The target was an archaeal ribonuclease P protein component 1, or possibly one domain of it: MITPQNITAHEWIGLRVKIAKSTDPTLQGLEGVVRDETMNTFTIETNGKLRQVQKQKTIFRAELPTEKVEVDGSLLRFRPEDRVKKGLRKW

The starting design was a 92-residue minibinder: PDLADIARDAIRALFRGDNTPIAVLAPDGSVRMLILRQPDGSLLSFRFPPISDSRLRQTFEFVDQDGRTYRARVRVNPNDPNDVEADVEDLN

Predicted starting complex, target first:
């Protein structure tokens, strides 16, 4: 289960997110569901359309089951498996 | 590193609107907790009372994950968002 404590070591596919802050003003306020993830990007679906968003220089507001969490995208730069191998992931 | 200094830097960044590590939000959008990952992989967290993001000066007490207490004094400048002063005092 994703939590604020494990969010940087957890996959984000399926999370609803909002771009809380970005150096690209066209991304400001963009919200949707994460459909794919690479080392440096998320692909976010908004109104049925896909948009690739850089992780760096972007703050994401993720909706978790009981709270919202803002995360600096620089903490998410690696692929999910690389983020979890030193993290809090239980397997 | 001194935990009060780490907290002060995180709080200053929060009030300046700079990137913060991980911020858990209350329903009203205010920050309830900050979480930082230290170089050794451990987590450091600071839990805040309800605080106003619109006050120019405020003092509040907060706690870390071990129950240690601190007092923050924050001043913001409405004419310069980069001009934020934050002081943190260890109360233990």
């Amino acid at each position: 289960m994703i939590t604020p404590q494990n969010i940087t070591a957890h996959e984000w596919i399926g999370l609803r997110v909002k771009i809380a802050k970005s150096t690209d003003p066209t991304l400001q306020g963009l919200e949707g569901v994460v459909r794919d993830e690479t080392m440096n990007t998320f692909t976010i679906e908004t109104n049925g359309k896909l948009r690739q968003v850089q992780k760096q220089k972007t703050i994401f507001r993720a909706e978790l089951p009981t709270e919202k969490v803002e995360v600096d995208g620089s903490l998410l730069r690696f692929r999910p498996e690389d983020r979890v191998k030193k993290g809090l992931r239980k397997w | 590193p001194d935990l009060a200094d780490i907290a002060r830097d995180a709080i200053r960044a929060l009030f300046r609107g700079d990137n913060t590590p991980i911020a858990v939000l209350a329903p009203d959008g205010s920050v309830r907790m900050l979480i930082l990952r230290q170089p050794d992989g451990s987590l450091l967290s600071f839990r805040f009372p309800p605080i106003s993001d619109s006050r120019l000066r405020q003092t509040f007490e907060f706690v870390d994950q071990d129950g240690r207490t601190y007092r923050a004094r924050v001043r913001v400048n409405p004419n310069d968002p980069n001009d934020v002063e934050a002081d943190v005092e260890d109360l233990n």

The site centered on the target strand from Glu67 to Asp72, flanked by Lys21, Ile59 and Arg61, a loop spanning Pro4 to Thr8, and Leu75 in a helix. The binder's first strand paired with it, with backbone hydrogen bonds from Ala23 and Leu25 to target Glu70 and Lys68. All structures and outcomes here were computed, not measured.

The modeled complex suggested that changing binder glycine 17 to aspartate and arginine 32 to tyrosine greatly loosened binding. Gly17 had made a backbone hydrogen bond to target Lys21, and Arg32 a salt bridge to target Glu67. The variant could not be placed reliably, leaving the cause unclear.

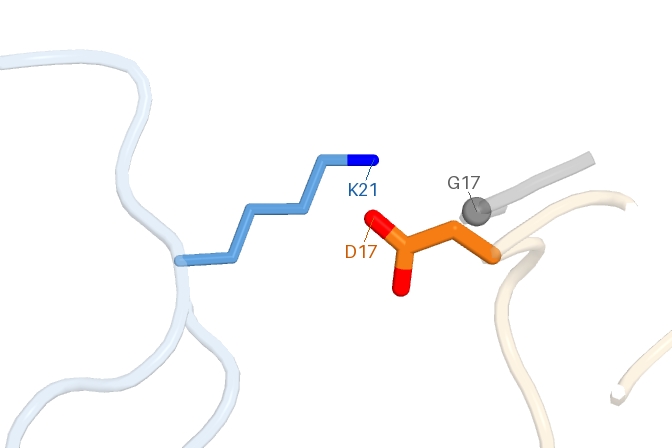
Glycine 17 to aspartate near target Lys21, with the old side chain gray, the new one orange and target residues blue. In every panel, a dashed line is a polar contact in that particular model; the text counts only contacts that most of the models share.

Changing alanine 23 to leucine and leucine 25 to tryptophan severely compromised predicted affinity. Both positions had paired with the target strand, and Leu25 had rested against target Arg61, Lys68 and Glu70. Extra bulk may have disrupted the pairing, but no dependable structure emerged.

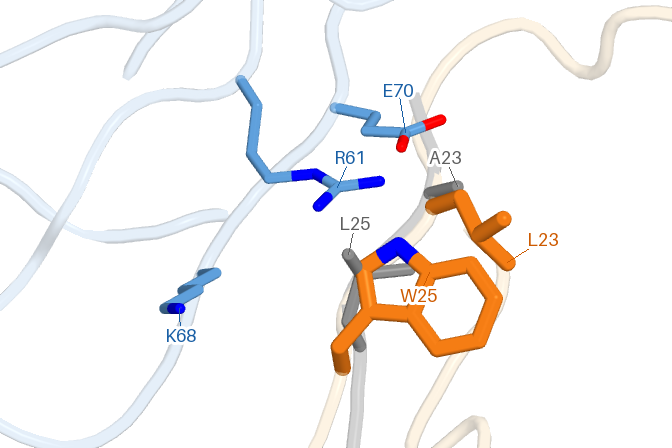
Alanine 23 to leucine and leucine 25 to tryptophan, with target Arg61, Lys68 and Glu70.

After changing proline 21 to glycine and alanine 23 to valine, predicted affinity was about the same. Val23 kept the backbone bond to target Glu70, while Gly21, like the loop proline before it, only grazed the target. The starting design stayed in place.

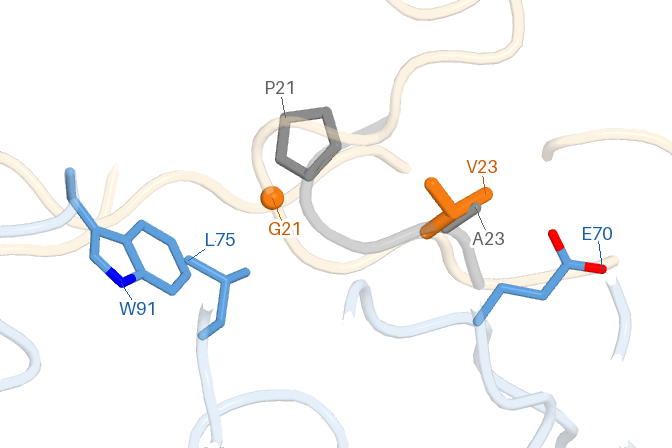
Proline 21 to glycine and alanine 23 to valine, with target Glu70, Leu75 and Trp91.

The binder's loop was altered by changing asparagine 19 to leucine and proline 21 to glycine. Its predicted grip tightened, making this the best design so far. Asn19 had touched target Ile59 and Asp72, whereas the hydrophobic leucine lay against Ile59, Glu70 and Val71. Glycine, which has the backbone NH that proline lacks, hydrogen-bonded to target Asp72, and binder Asp18 gained a salt bridge to target Lys21. Gly21 had made no such bond alongside Val23, so the two loop changes may have cooperated.

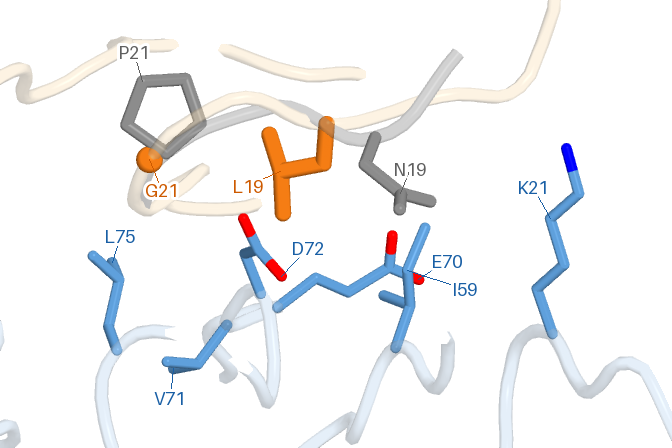
Asparagine 19 to leucine and proline 21 to glycine, with target Lys21, Ile59, Glu70, Val71 and Asp72.

Modeling suggested that changing aspartate 53 to arginine tightened binding further. This loop position had made no lasting contact, but arginine formed a salt bridge with target Glu70. That attraction apparently outweighed the nearby positive charge of target Arg61, and the change was kept.

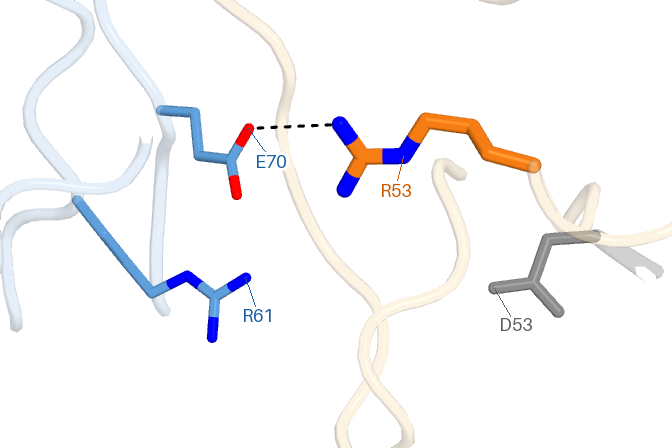
Aspartate 53 to arginine, with target Arg61 and Glu70.

Changing threonine 20 to isoleucine and arginine 37 to glutamate left predicted affinity about level. Thr20 had brushed target Asp72, and Arg37 by then lay against target Trp91. Both contacts disappeared, perhaps offset by binder Ile22 meeting target Ile7. Neither change was kept.

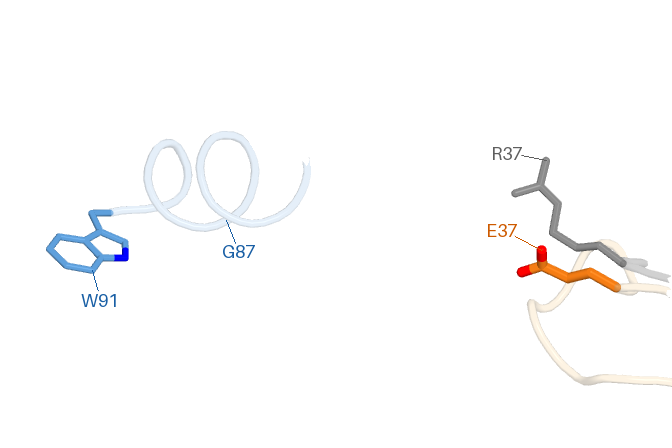
Arginine 37 to glutamate, with target Gly87 and Trp91.

After changing isoleucine 35 to methionine, computed affinity was essentially unchanged. From the second strand, methionine preserved the packing against target Pro4 and Gln5 and also reached Trp91. Either hydrophobic side chain seemed adequate, and isoleucine stayed.

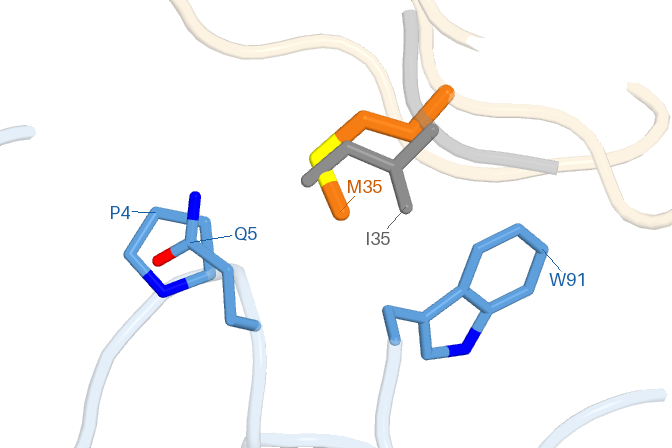
Isoleucine 35 to methionine, with target Pro4, Gln5 and Trp91.

Another variant changed arginine 37 to proline and serine 45 to glutamate. Its predicted grip tightened, and both changes were carried forward. Position 37 traded target Trp91 for a nonpolar contact with Leu75, and binder Ile22 gained target Ile7. On the third strand, Glu45 just reached target Gln5, where serine had made no steady contact. The new packing may have helped, though neither change was tested alone.

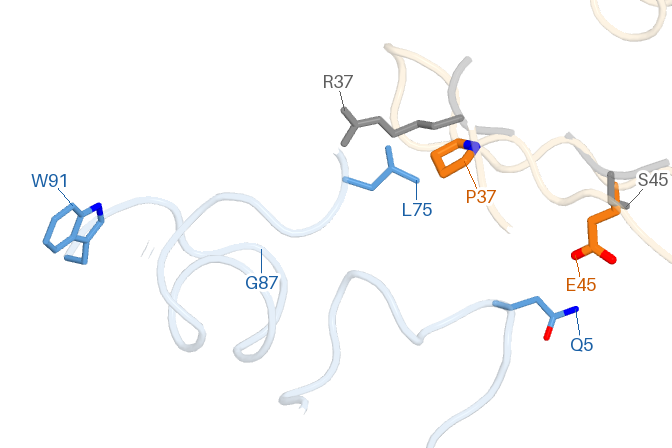
Arginine 37 to proline and serine 45 to glutamate, with target Gln5, Leu75 and Trp91.

The model suggested that changing leucine 25 to phenylalanine and arginine 53 to asparagine loosened binding relative to the best design so far. Phe25 kept its backbone bond but exchanged target Arg61 for Val69, while the shorter, neutral Asn53 gave up the salt bridge to target Glu70. Either could have been responsible.

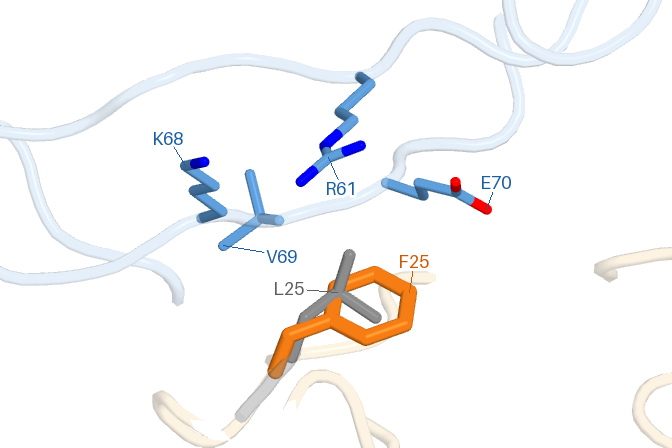
Leucine 25 to phenylalanine, with target Arg61, Lys68, Val69 and Glu70.

Changing leucine 19 to tyrosine and glutamate 45 to aspartate reduced predicted affinity. Tyr19 retained target Ile59 and hydrogen-bonded to Glu70 but left Val71, and Asp45 no longer brushed target Gln5. Binder Gly17 and Asp18 released target Lys21, and new contacts from binder Arg16 and Thr20 apparently did not compensate.

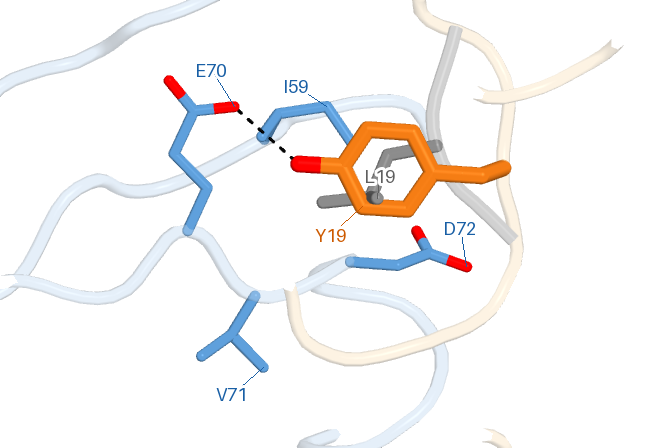
Leucine 19 to tyrosine, with target Ile59, Glu70, Val71 and Asp72.

After changing alanine 23 to lysine, predicted affinity was lower. Lysine kept the backbone bond to target Glu70 and even added a salt bridge to it. However, binder Gly17 and Asp18 lost target Lys21, and binder Leu19 lost target Ile59. Accommodating the long side chain probably cost more than the charge pair returned.

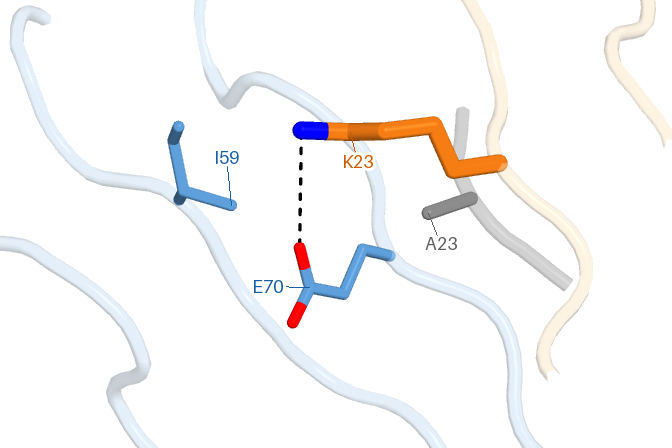
Alanine 23 to lysine, with target Ile59 and Glu70.

The binder was altered by changing aspartate 2 to serine and alanine 26 to proline. Its modeled grip loosened. Neither position held the target before or after, but binder Val24 lost target Val69. Proline may have distorted the first strand.

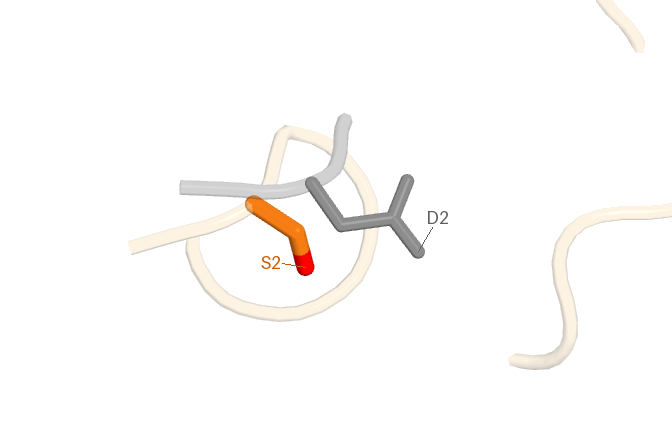
Aspartate 2 to serine, with no target residue close enough to draw.

The modeled complex suggested that changing isoleucine 22 to tryptophan and isoleucine 35 to aspartate sharply weakened binding. Trp22 still touched target Ile7, Thr8, Val69 and Val71, and added Leu75, while Asp35 abandoned target Pro4 and Gln5 for a salt bridge with Arg89. The binder shifted, and its Gly17 lost target Lys21. Bulk at one position or charge at the other may have displaced it.

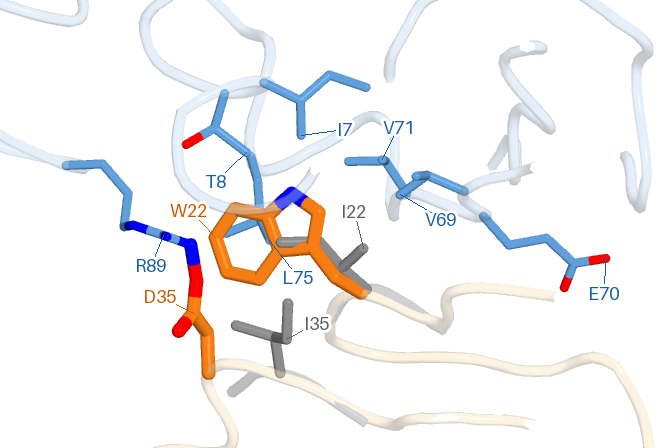
Isoleucine 22 to tryptophan and isoleucine 35 to aspartate, with target Ile7, Thr8, Val69, Val71, Leu75 and Arg89.

Changing aspartate 18 to arginine and alanine 23 to glutamate badly compromised predicted affinity. Arg18 lost the salt bridge to target Lys21, and Glu23 put a negative charge beside target Glu70, so both charges looked mismatched. The backbone bonds from binder Gly17 and Gly21 also disappeared.

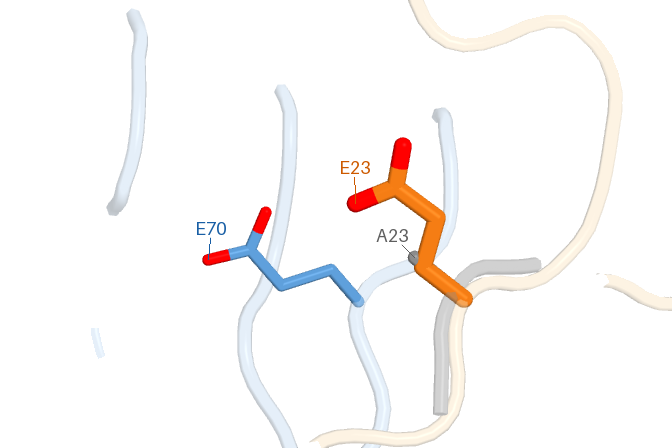
Alanine 23 to glutamate, with target Glu70.

After changing glutamine 65 to asparagine and asparagine 77 to aspartate, expected affinity was about the same. Neither loop position engaged the target in either form, and the changes were dropped.

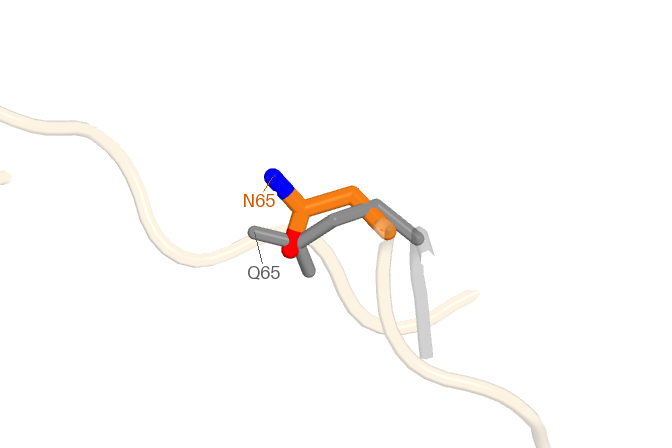
Glutamine 65 to asparagine, with no target residue close enough to draw.

A further variant changed glycine 21 to proline and alanine 23 to leucine. Its predicted grip loosened. Restoring proline removed the backbone bond to target Asp72, while Leu23 kept its own bond and leaned on target Glu70. Binder Asp18 lost target Lys21, and binder Leu19 lost target Glu70 and Val71, suggesting that one or both changes unsettled the loop.

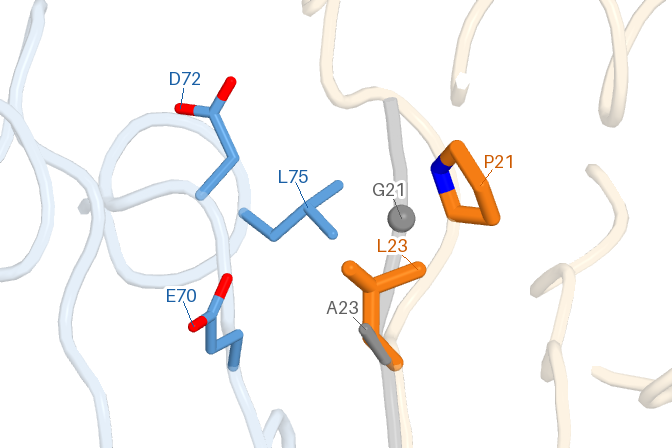
Glycine 21 to proline and alanine 23 to leucine, with target Glu70, Asp72 and Leu75.

Modeling suggested that changing proline 81 to leucine made little difference to binding. This loop position had no lasting target contact either way, and proline stayed.

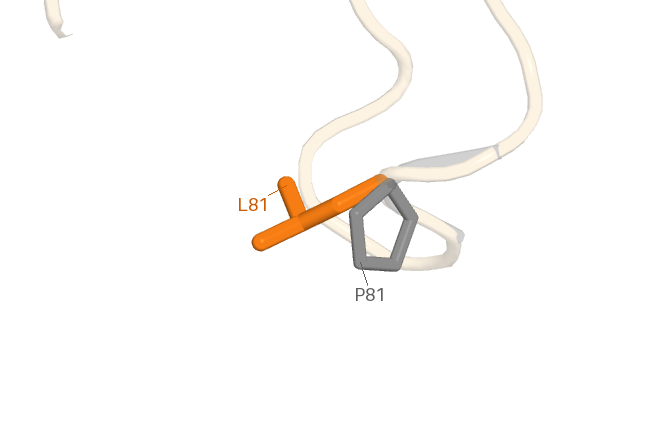
Proline 81 to leucine, with no target residue close enough to draw.

Changing isoleucine 22 to alanine and leucine 25 to glutamate greatly reduced predicted affinity. Ala22 lost target Ile7 and Thr8 and only skimmed Val69 and Val71. Glu25 kept its backbone bond and formed a salt bridge with target Arg61, but sat near the like-charged Glu70. Lost packing and repulsion probably outweighed the new bridge.

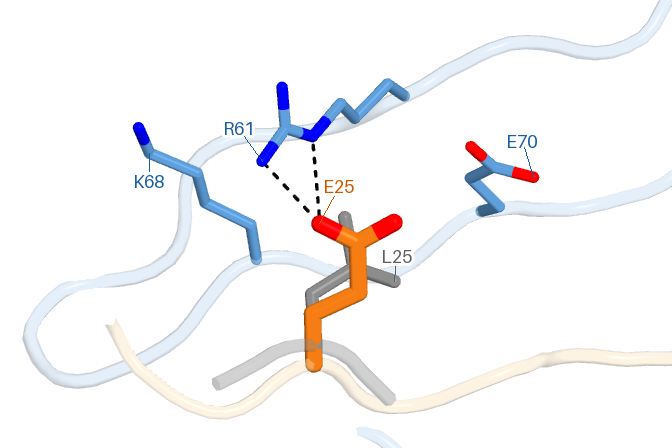
Leucine 25 to glutamate, with target Arg61, Lys68 and Glu70.

The best design overall carried Leu19, Gly21, Pro37, Glu45 and Arg53, had a confidently modeled interface and was predicted to bind far better than the start: PDLADIARDAIRALFRGDLTGIAVLAPDGSVRMLILPQPDGSLLEFRFPPISRSRLRQTFEFVDQDGRTYRARVRVNPNDPNDVEADVEDLN

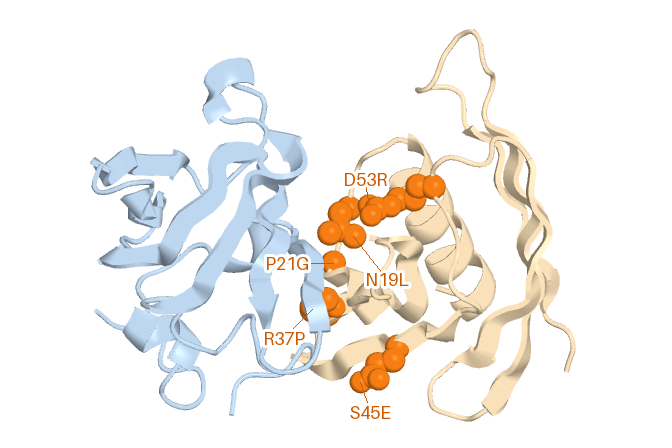
The whole final complex, with the target pale blue, the binder pale orange and side chains that differ from the start as orange spheres.

The predictions favored a binder that paired its backbone with the target strand, linking Gly21, Ala23 and Leu25 to target Asp72, Glu70 and Lys68. Medium-sized hydrophobic side chains surrounded that pairing: Leu19 against target Ile59 and Val71, Ile22 against target Ile7, Val69 and Val71, Val24 against target Pro4, and Leu25 across target Arg61 and Lys68. Isoleucine or methionine served at binder position 35, and Pro37 met target Leu75. Complementary charges completed the interface, with binder Asp18, Arg32 and Arg53 facing target Lys21, Glu67 and Glu70.

The predictions disfavored long side chains at binder position 23, acids beside target Glu70, aromatic replacements at binder positions 19, 22 and 25, and proline in the pairing strand, although most of that evidence came from paired changes. New salt bridges did not rescue variants that gave up hydrophobic packing or the loop's hold on target Lys21.